# Tuning a minibinder against a YkuD domain-containing protein

The target is a YkuD domain-containing protein: MVLVSLAAASICFLGSCYPALVGNATPAGTFSLSPQRTLEPGYGGDVLVFHEDRQNLWAIHRVYTRNASEHRIDRLNDQRTEQRRSVTRGCINVMPEVYRKLVDCCSNDVLVIH

The starting minibinder has 72 residues: MSEREEAEQAQRRVGEGLARIFPDPDRLASVQIRVERIMDRLKERAERTGESAEELIEEEGRRILARLRAEQ

Computed backbone of the complex, before any changes:
């Protein structure tokens, strides 16, 4: 089971917790993770989709690396949770090494966002 | 260049076009995944019918990019 706290801006799995970026439109609830390939190099080759409607798709993905001016990597390194909240449009961003661990254990697991 | 490599390059060109339309990485991720599902169906159609995957992807990619540009 993978746990995301919107208030703490964190993701927890396999007994460890890591910083995450979230947004005001990141939904709370229980979801299933599904890996999907992407060809855009900024994402590193894939994302974990967890929710989708007719017009929107939400995923966990590596912090995007092609636009450093957004300072997302700096925010992931910030101890202050408010710097990691309200950053995305709804997706959940994590550091690349955190994403690799997540995919290795849990790529089709249950995701709970609270 | 092989037929598979030509189709992959065509798909990469569409992806580059999407990145120019959507600078926000959360929006871009959503659009990329949905477009890739369309392209996968075109590849499946090409296998079934003998049509060129590269040509199907280029044609549909142009329509998708034009529509998305007009919506911005």
């Amino acid at each position: 089971m993978v746990l995301v706290s919107l208030a703490a801006a964190s993701i927890c799995f396999l007994g460890s917790c890591y910083p995450a970026l979230v947004g005001n439109a990141t939904p709370a609830g229980t979801f299933s993770l599904s890996p999907q390939r992407t060809l855009e190099p900024g994402y590193g080759g894939d994302v974990l989709v967890f929710h989708e409607d007719r017009q929107n798709l939400w995923a966990i993905h590596r912090v995007y690396t092609r636009n450093a001016s957004e300072h997302r990597i700096d925010r992931l390194n910030d101890q202050r949770t408010e710097q990691r909240r309200s950053v995305t449009r709804g997706c959940i961003n994590v550091m690349p090494e955190v994403y690799r661990k997540l995919v290795d254990c849990c790529s089709n697991d249950v995701l709970v966002i609270h | 260049m092989s037929e598979r490599e030509e189709a992959e390059q065509a798909q990469r060109r569409v992806g580059e076009g999407l990145a120019r339309i959507f600078p926000d990485p959360d929006r871009l991720a959503s659009v990329q995944i949905r477009v890739e599902r369309i392209m996968d169906r075109l590849k499946e159609r090409a296998e079934r019918t003998g049509e060129s995957a590269e040509e199907l992807i280029e044609e549909e990619g142009r329509r998708i990019l034009a529509r998305l540009r007009a919506e911005q």

All the structures here are computer predictions, and each effect is calculated from the modelled interface rather than measured.

The first design makes three substitutions in the binder's second helix, Leu28Phe/Ser30Thr/Arg37Thr, and is predicted to bind worse. In the starting binder, Leu28 rests against the target's Tyr43 and Tyr64, Ser30 hydrogen-bonds to the backbone of target Leu57, and Arg37 forms a salt bridge with target Glu52. Threonine cannot make that bridge, but the variant has no reliable placement on the target, and no single change can be blamed. The starting sequence remains the current lead.

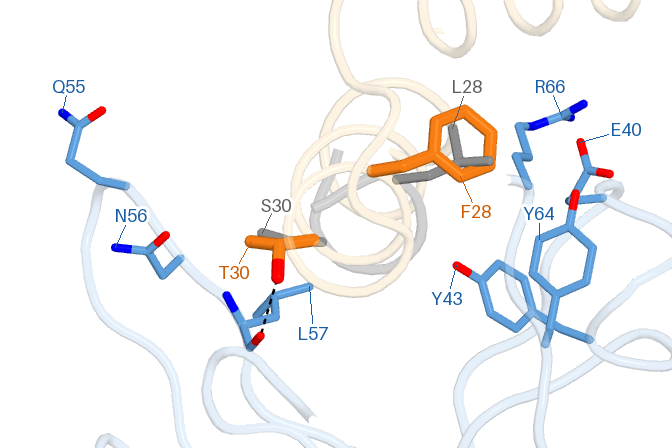
Leu28Phe and Ser30Thr near target Tyr43, Leu57 and Tyr64, with old side chains in gray, new ones in orange and target residues in blue. These views use one predicted model apiece and draw its polar contacts as dashes; some don't hold up in repeat predictions, and the text doesn't count them.

Ile33Arg, in the same helix, is predicted to be harmful. The isoleucine sits against the target's Gln36, Val47 and Leu57, a largely greasy patch that probably offers little compensation for burying a charge. The model cannot position the arginine variant with confidence, and it is dropped.

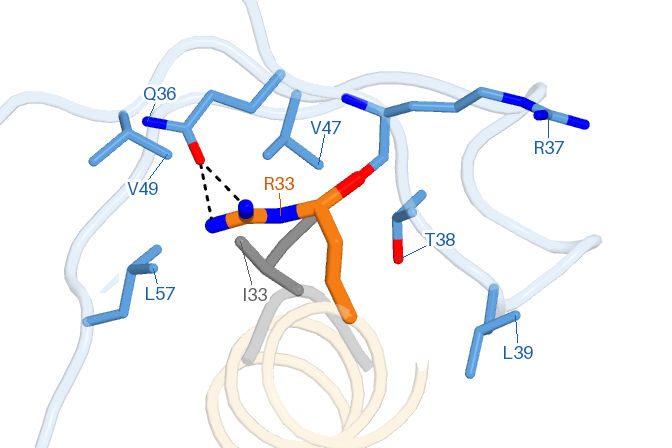
Ile33Arg beside target Gln36, Val47 and Leu57.

One helical turn along, Glu36Gln is predicted to be helpful. The glutamate touches target Thr38 and hydrogen-bonds to the backbone of target Leu39, whereas the glutamine lies against the target's Arg37 and Thr38. Binder Gln32 trades its contact with target Glu40 for hydrogen bonds to the backbone of target Leu39 and Pro41. Binder Glu16 also reaches that proline, while binder Ser30 loses its hydrogen bond. Removing the charge may let the helix settle more comfortably along this target loop. This design becomes the current lead.

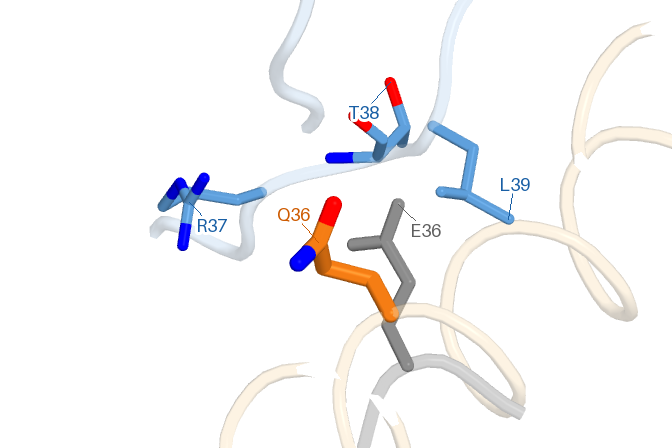
Glu36Gln with target Arg37, Thr38 and Leu39.

On this new background, Ile33Arg is predicted to bind far worse. Binder Ile33 now nestles among the target's Thr38, Val47 and Leu57. No dependable complex emerges with arginine, which suggests that the patch needs a compact nonpolar partner.

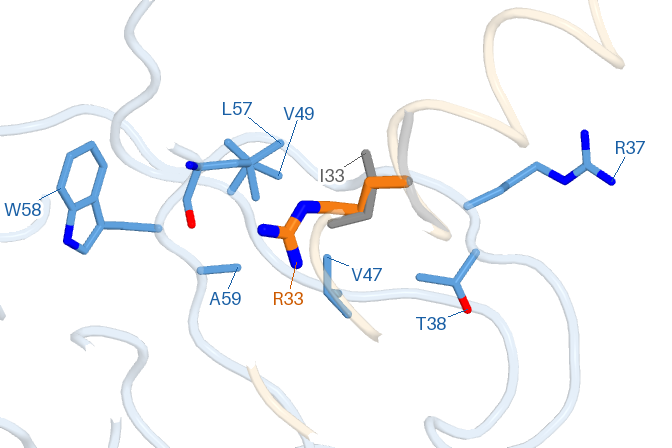
Ile33Arg, overlaid on the earlier design's pose, near target Thr38, Val47 and Leu57.

The next design, Ala19Glu/Arg27Glu/Gln32Phe, is predicted to bind better. In the binder's first helix, Ala19 touches target Pro41; glutamate reaches out to form a salt bridge with target Arg66 and a hydrogen bond with target Tyr64. In the second helix, Arg27 sits close to the like-charged target Arg89, and glutamate turns that pairing into a salt bridge. Binder Phe32 gives up glutamine's hydrogen bonds but spreads its ring over the target's Leu39, Pro41 and Tyr43. Charge matching and packing could both contribute, and all three substitutions carry forward.

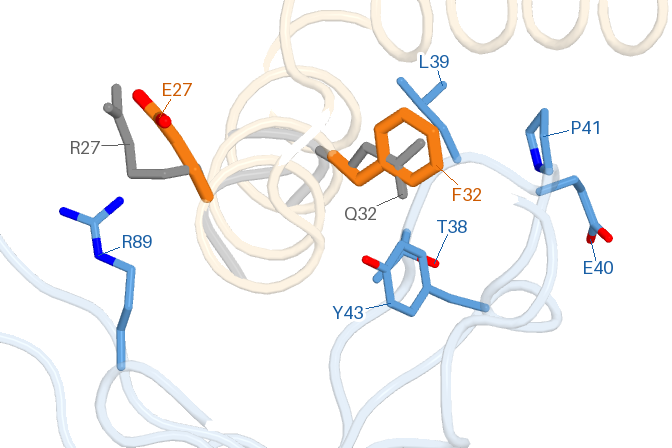
Gln32Phe and Arg27Glu with target Leu39, Pro41, Tyr43 and Arg89.

Pro25Asn/Gln36Arg is predicted to be harmful. Pro25, at the start of the binder's second helix, fits against the target's Tyr64, Glu70 and Arg72. Asparagine keeps the backbone hydrogen bond to target Tyr43 but loses that packing. Binder Arg36 gains a hydrogen bond to the backbone of target Thr38, yet brings its positive charge near target Arg37. The salt bridge from binder Asp24 to target Arg89 also disappears. Lost contacts and repulsion are both plausible causes, and neither substitution is kept.

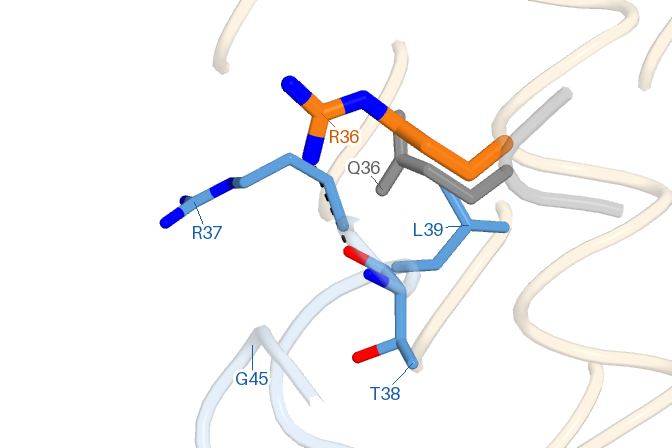
Gln36Arg alongside target Arg37, Thr38 and Leu39.

Applied to the current lead, Ile33Arg is predicted to be very harmful. Isoleucine's fit against target Thr38, Val47 and Leu57 gives way to an uncertain binding mode, so the added salt bridges apparently cannot make up for disturbing this spot.

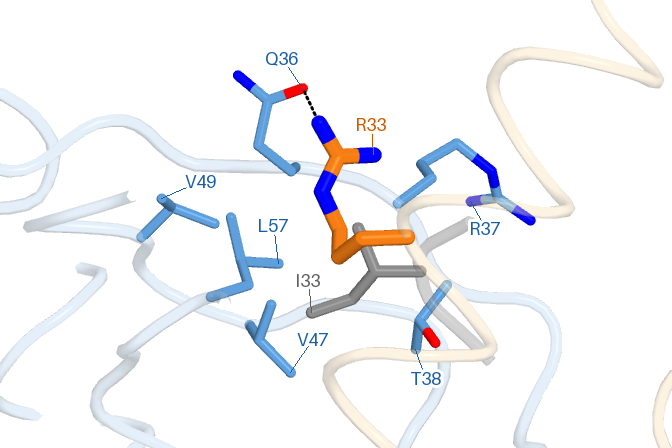
Ile33Arg among target Thr38, Val47, Val49 and Leu57.

With Glu16Leu/Pro23Phe/Arg34Trp, the minibinder is predicted to bind better. Its Glu16, in the first helix, only grazes target Pro41, while leucine makes a proper nonpolar contact with the ring. In the loop between the helices, Phe23 keeps the backbone hydrogen bond that proline makes to target Asn67. In the second helix, Arg34 merely brushes the target's Gln55, Asn56 and Leu57, whereas tryptophan leans on target Glu52. A hydrogen bond also forms between the backbones of binder Phe32 and target Leu39. Fuller packing is a likely explanation, and the three substitutions enter the current lead together.

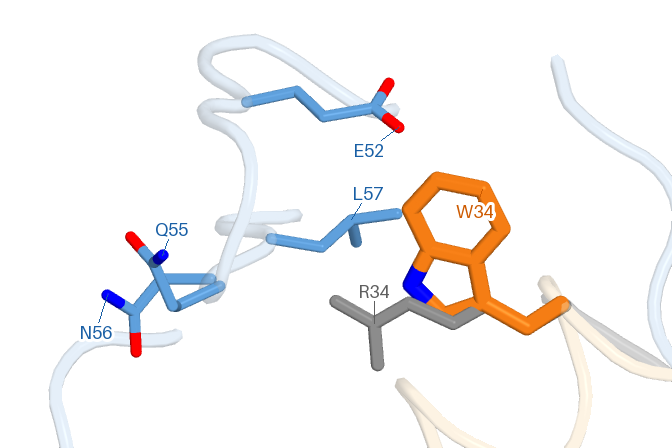
Arg34Trp near target Glu52, Gln55, Asn56 and Leu57.

Trp34Lys is predicted to be strongly harmful. Lysine might seem a natural partner for target Glu52, but it makes only a glancing contact with target Gln55. The tryptophan's packing is gone, along with binder Leu28's contact with target Tyr43 and binder Phe32's backbone bond to target Leu39. The broad ring may help seat the whole helix, and it stays.

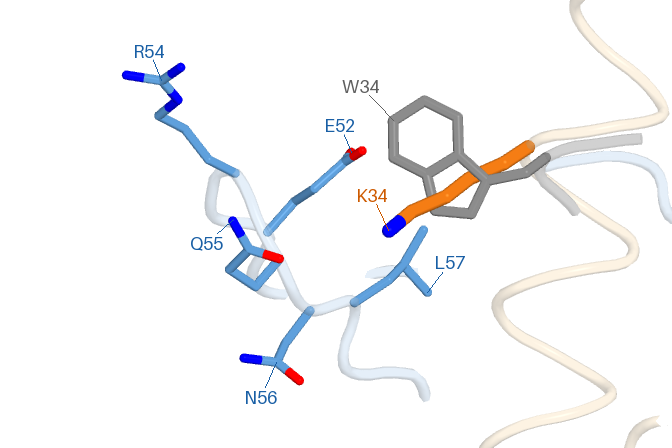
Trp34Lys with target Glu52, Arg54 and Gln55.

Phe32Ile/Gln36Phe/Arg37Glu, all in the second helix, is predicted to bind much worse. In the current lead, Phe32 and Gln36 cover the target stretch from Arg37 to Pro41, while the binder's own Arg37 hydrogen-bonds to target Gln36 and pairs with target Glu52. Reversing that charge could set two acids against each other, although without a trustworthy structure the cause remains open.

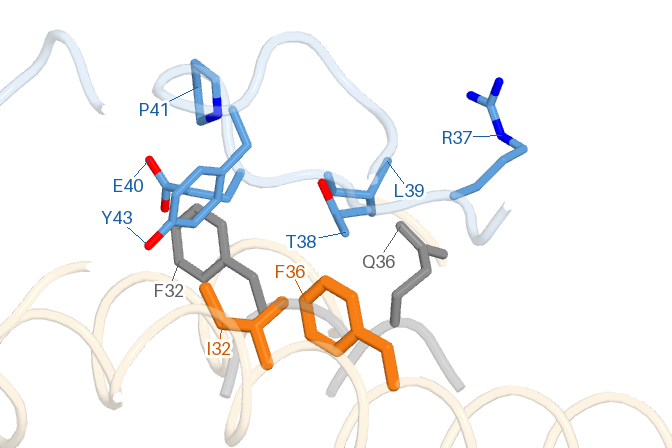
Phe32Ile and Gln36Phe beside target Arg37, Leu39, Pro41 and Tyr43.

The combination Asp24Glu/Phe32Trp/Lys43Arg is predicted to be very harmful. Each substitution preserves chemical character but adds size. Asp24, in the binder's loop, forms a salt bridge with target Arg89, binder Phe32 fits against target Leu39, Pro41 and Tyr43, and binder Lys43 lies near the like-charged target Arg37. The extra bulk may not fit, but the modelled complex is too uncertain to show where.

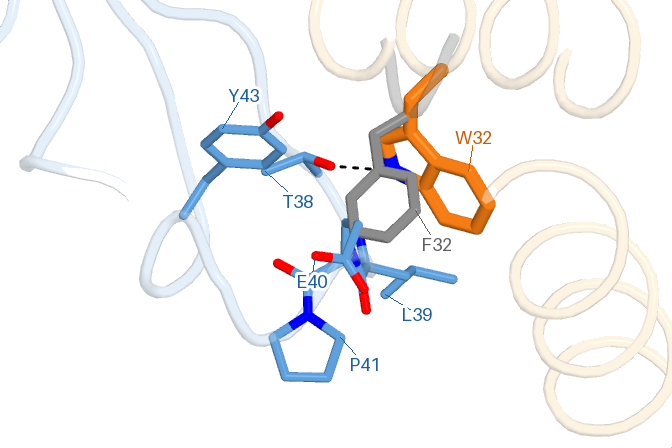
Phe32Trp with target Leu39, Glu40, Pro41 and Tyr43.

A design carrying Ile33Arg/Trp34Leu/Lys43Tyr is predicted to bind far worse. It puts a charge where the binder meets target Val47 and Leu57, and removes the ring that rests on target Glu52. Tyrosine could ease the repulsion from target Arg37, but any such benefit is hidden, since the binder finds no convincing position.

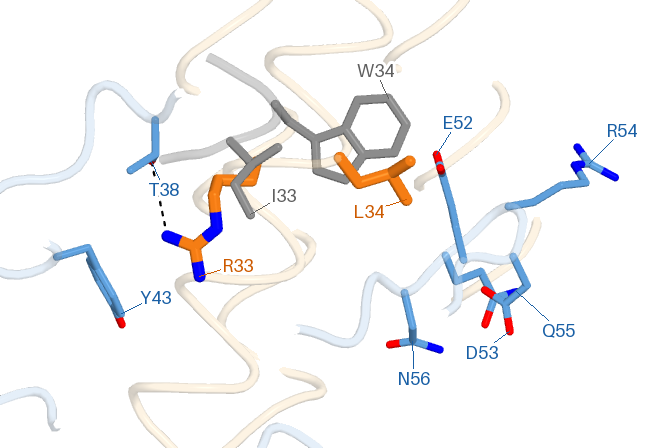
Ile33Arg and Trp34Leu near target Thr38, Glu52 and Gln55.

By itself on the same lead, Ile33Arg is predicted to be highly harmful. Replacing the side chain that meets target Thr38, Val47 and Leu57 is enough to leave the complex unresolved, so the previous design says little about its other two substitutions.

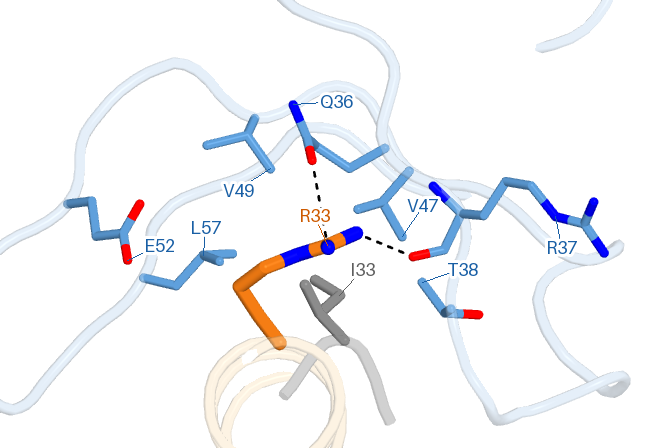
Ile33Arg with target Thr38, Val47, Glu52 and Leu57.

Ala29Leu/Phe32Lys, in the second helix, is predicted to be helpful. The small alanine touches only target Tyr43, whereas leucine extends to target Val47 and His61 as well, and its backbone hydrogen-bonds to that tyrosine. Binder Lys32 keeps the backbone bond to target Leu39 and still lies against target Leu39 and Tyr43, while adding a hydrogen bond to the backbone of target Pro41. Lysine's hydrocarbon stem and polar tip suit this double role. These gains seem to outweigh the loss of binder Arg12's salt bridge to target Glu40 and binder Glu19's hydrogen bond to target Tyr64. The pair joins the current lead.

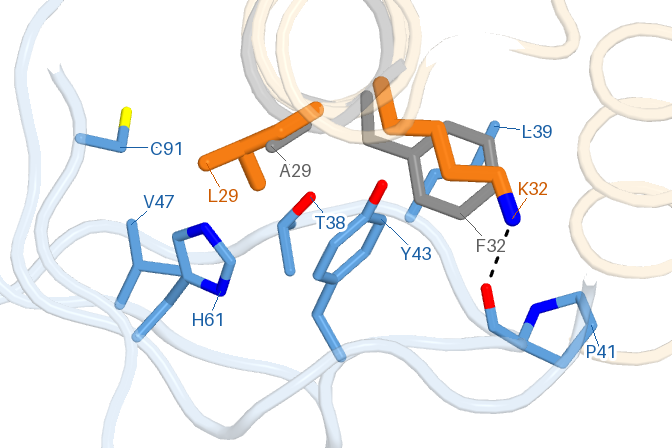
Phe32Lys and Ala29Leu among target Leu39, Pro41, Tyr43, Val47 and His61.

The Lys32Trp design is predicted to bind much worse. Tryptophan lies against the target's Thr38, Leu39 and Glu40, giving up lysine's hydrogen bonds and its contact with target Tyr43. The first helix's contacts shift too, leaving binder Glu19 near the like-charged target Glu40. Since glutamine, phenylalanine and lysine are all accommodated here, the double ring is probably too bulky to sit as they do.

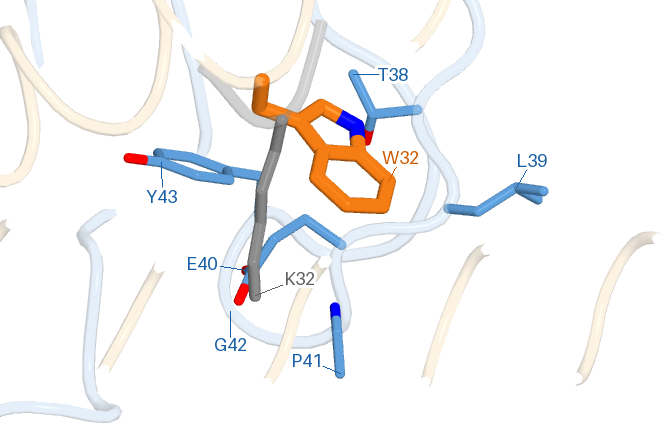
Lys32Trp beside target Thr38, Leu39, Glu40, Pro41 and Tyr43.

Arg12Ala/Glu27Asp/Leu29Val is predicted to be strongly harmful. All three binder side chains get shorter. In the current lead, Arg12 rests on target Pro41, Glu27 only just reaches target Arg89, and Leu29 spans the target's Tyr43, Val47 and His61. Valine has less reach than leucine and is less suited to a helix, which may matter, but there is no reliable arrangement from which to judge the three separately.

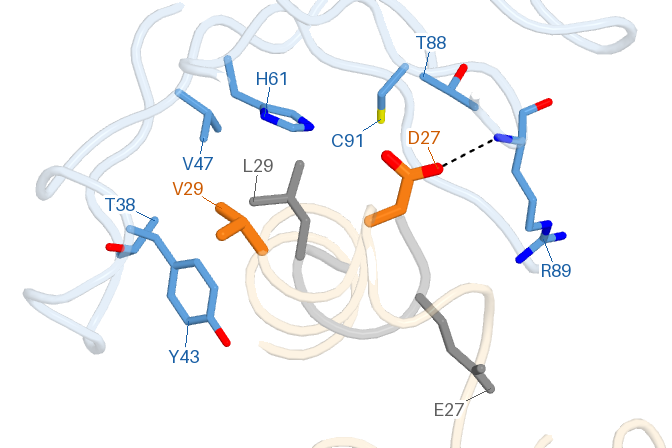
Leu29Val and Glu27Asp with target Tyr43, Val47, His61 and Arg89.

The best design overall carries Glu16Leu/Ala19Glu/Pro23Phe/Arg27Glu/Ala29Leu/Gln32Lys/Arg34Trp/Glu36Gln. It is predicted to bind far better than the starting minibinder, and its interface is modelled with confidence.

Its sequence is: MSEREEAEQAQRRVGLGLERIFFDPDELLSVKIWVQRIMDRLKERAERTGESAEELIEEEGRRILARLRAEQ

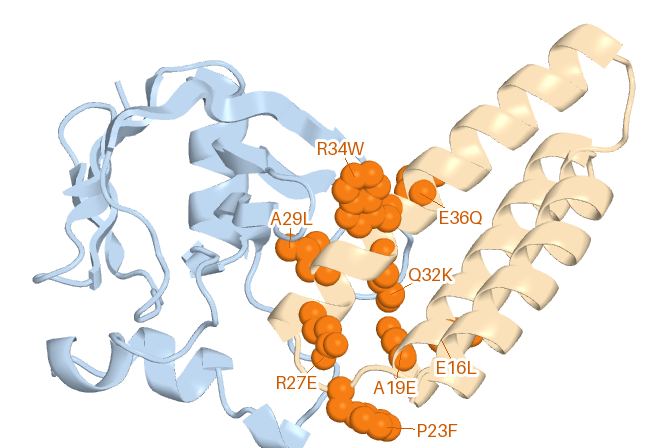
The whole final complex, with the target in pale blue, the binder in pale orange and side chains that differ from the start as orange spheres.

Against this target, the predictions favor a helix with a nonpolar center: binder Ile33 on target Thr38, Val47 and Leu57, binder Leu29 on target Tyr43, Val47 and His61, and binder Pro25 and Leu28 on target Tyr64. Along the target loop around Leu39, they favor neutral glutamine at binder position 36 and lysine or phenylalanine at 32, with binder Leu16 covering target Pro41. Tryptophan is clearly preferred to lysine at binder position 34, although it is not among the final model's contacts, so direct packing may not fully explain its value.

Around that center, the favored binder meets the target's arginines with acids: Glu19 faces target Arg66, Asp24 target Arg89, Asp26 target Arg72 and Asp40 target Arg37. In the opposite direction, binder Arg37 pairs with target Glu52. None of these pairings is tested alone. The clearest things to avoid in the binder are arginine at 33, tryptophan at 32 and lysine at 34, each predicted to be harmful by itself. More tentatively, the predictions argue against replacing binder Pro25, shortening binder Leu29 or bringing like charges together across the interface.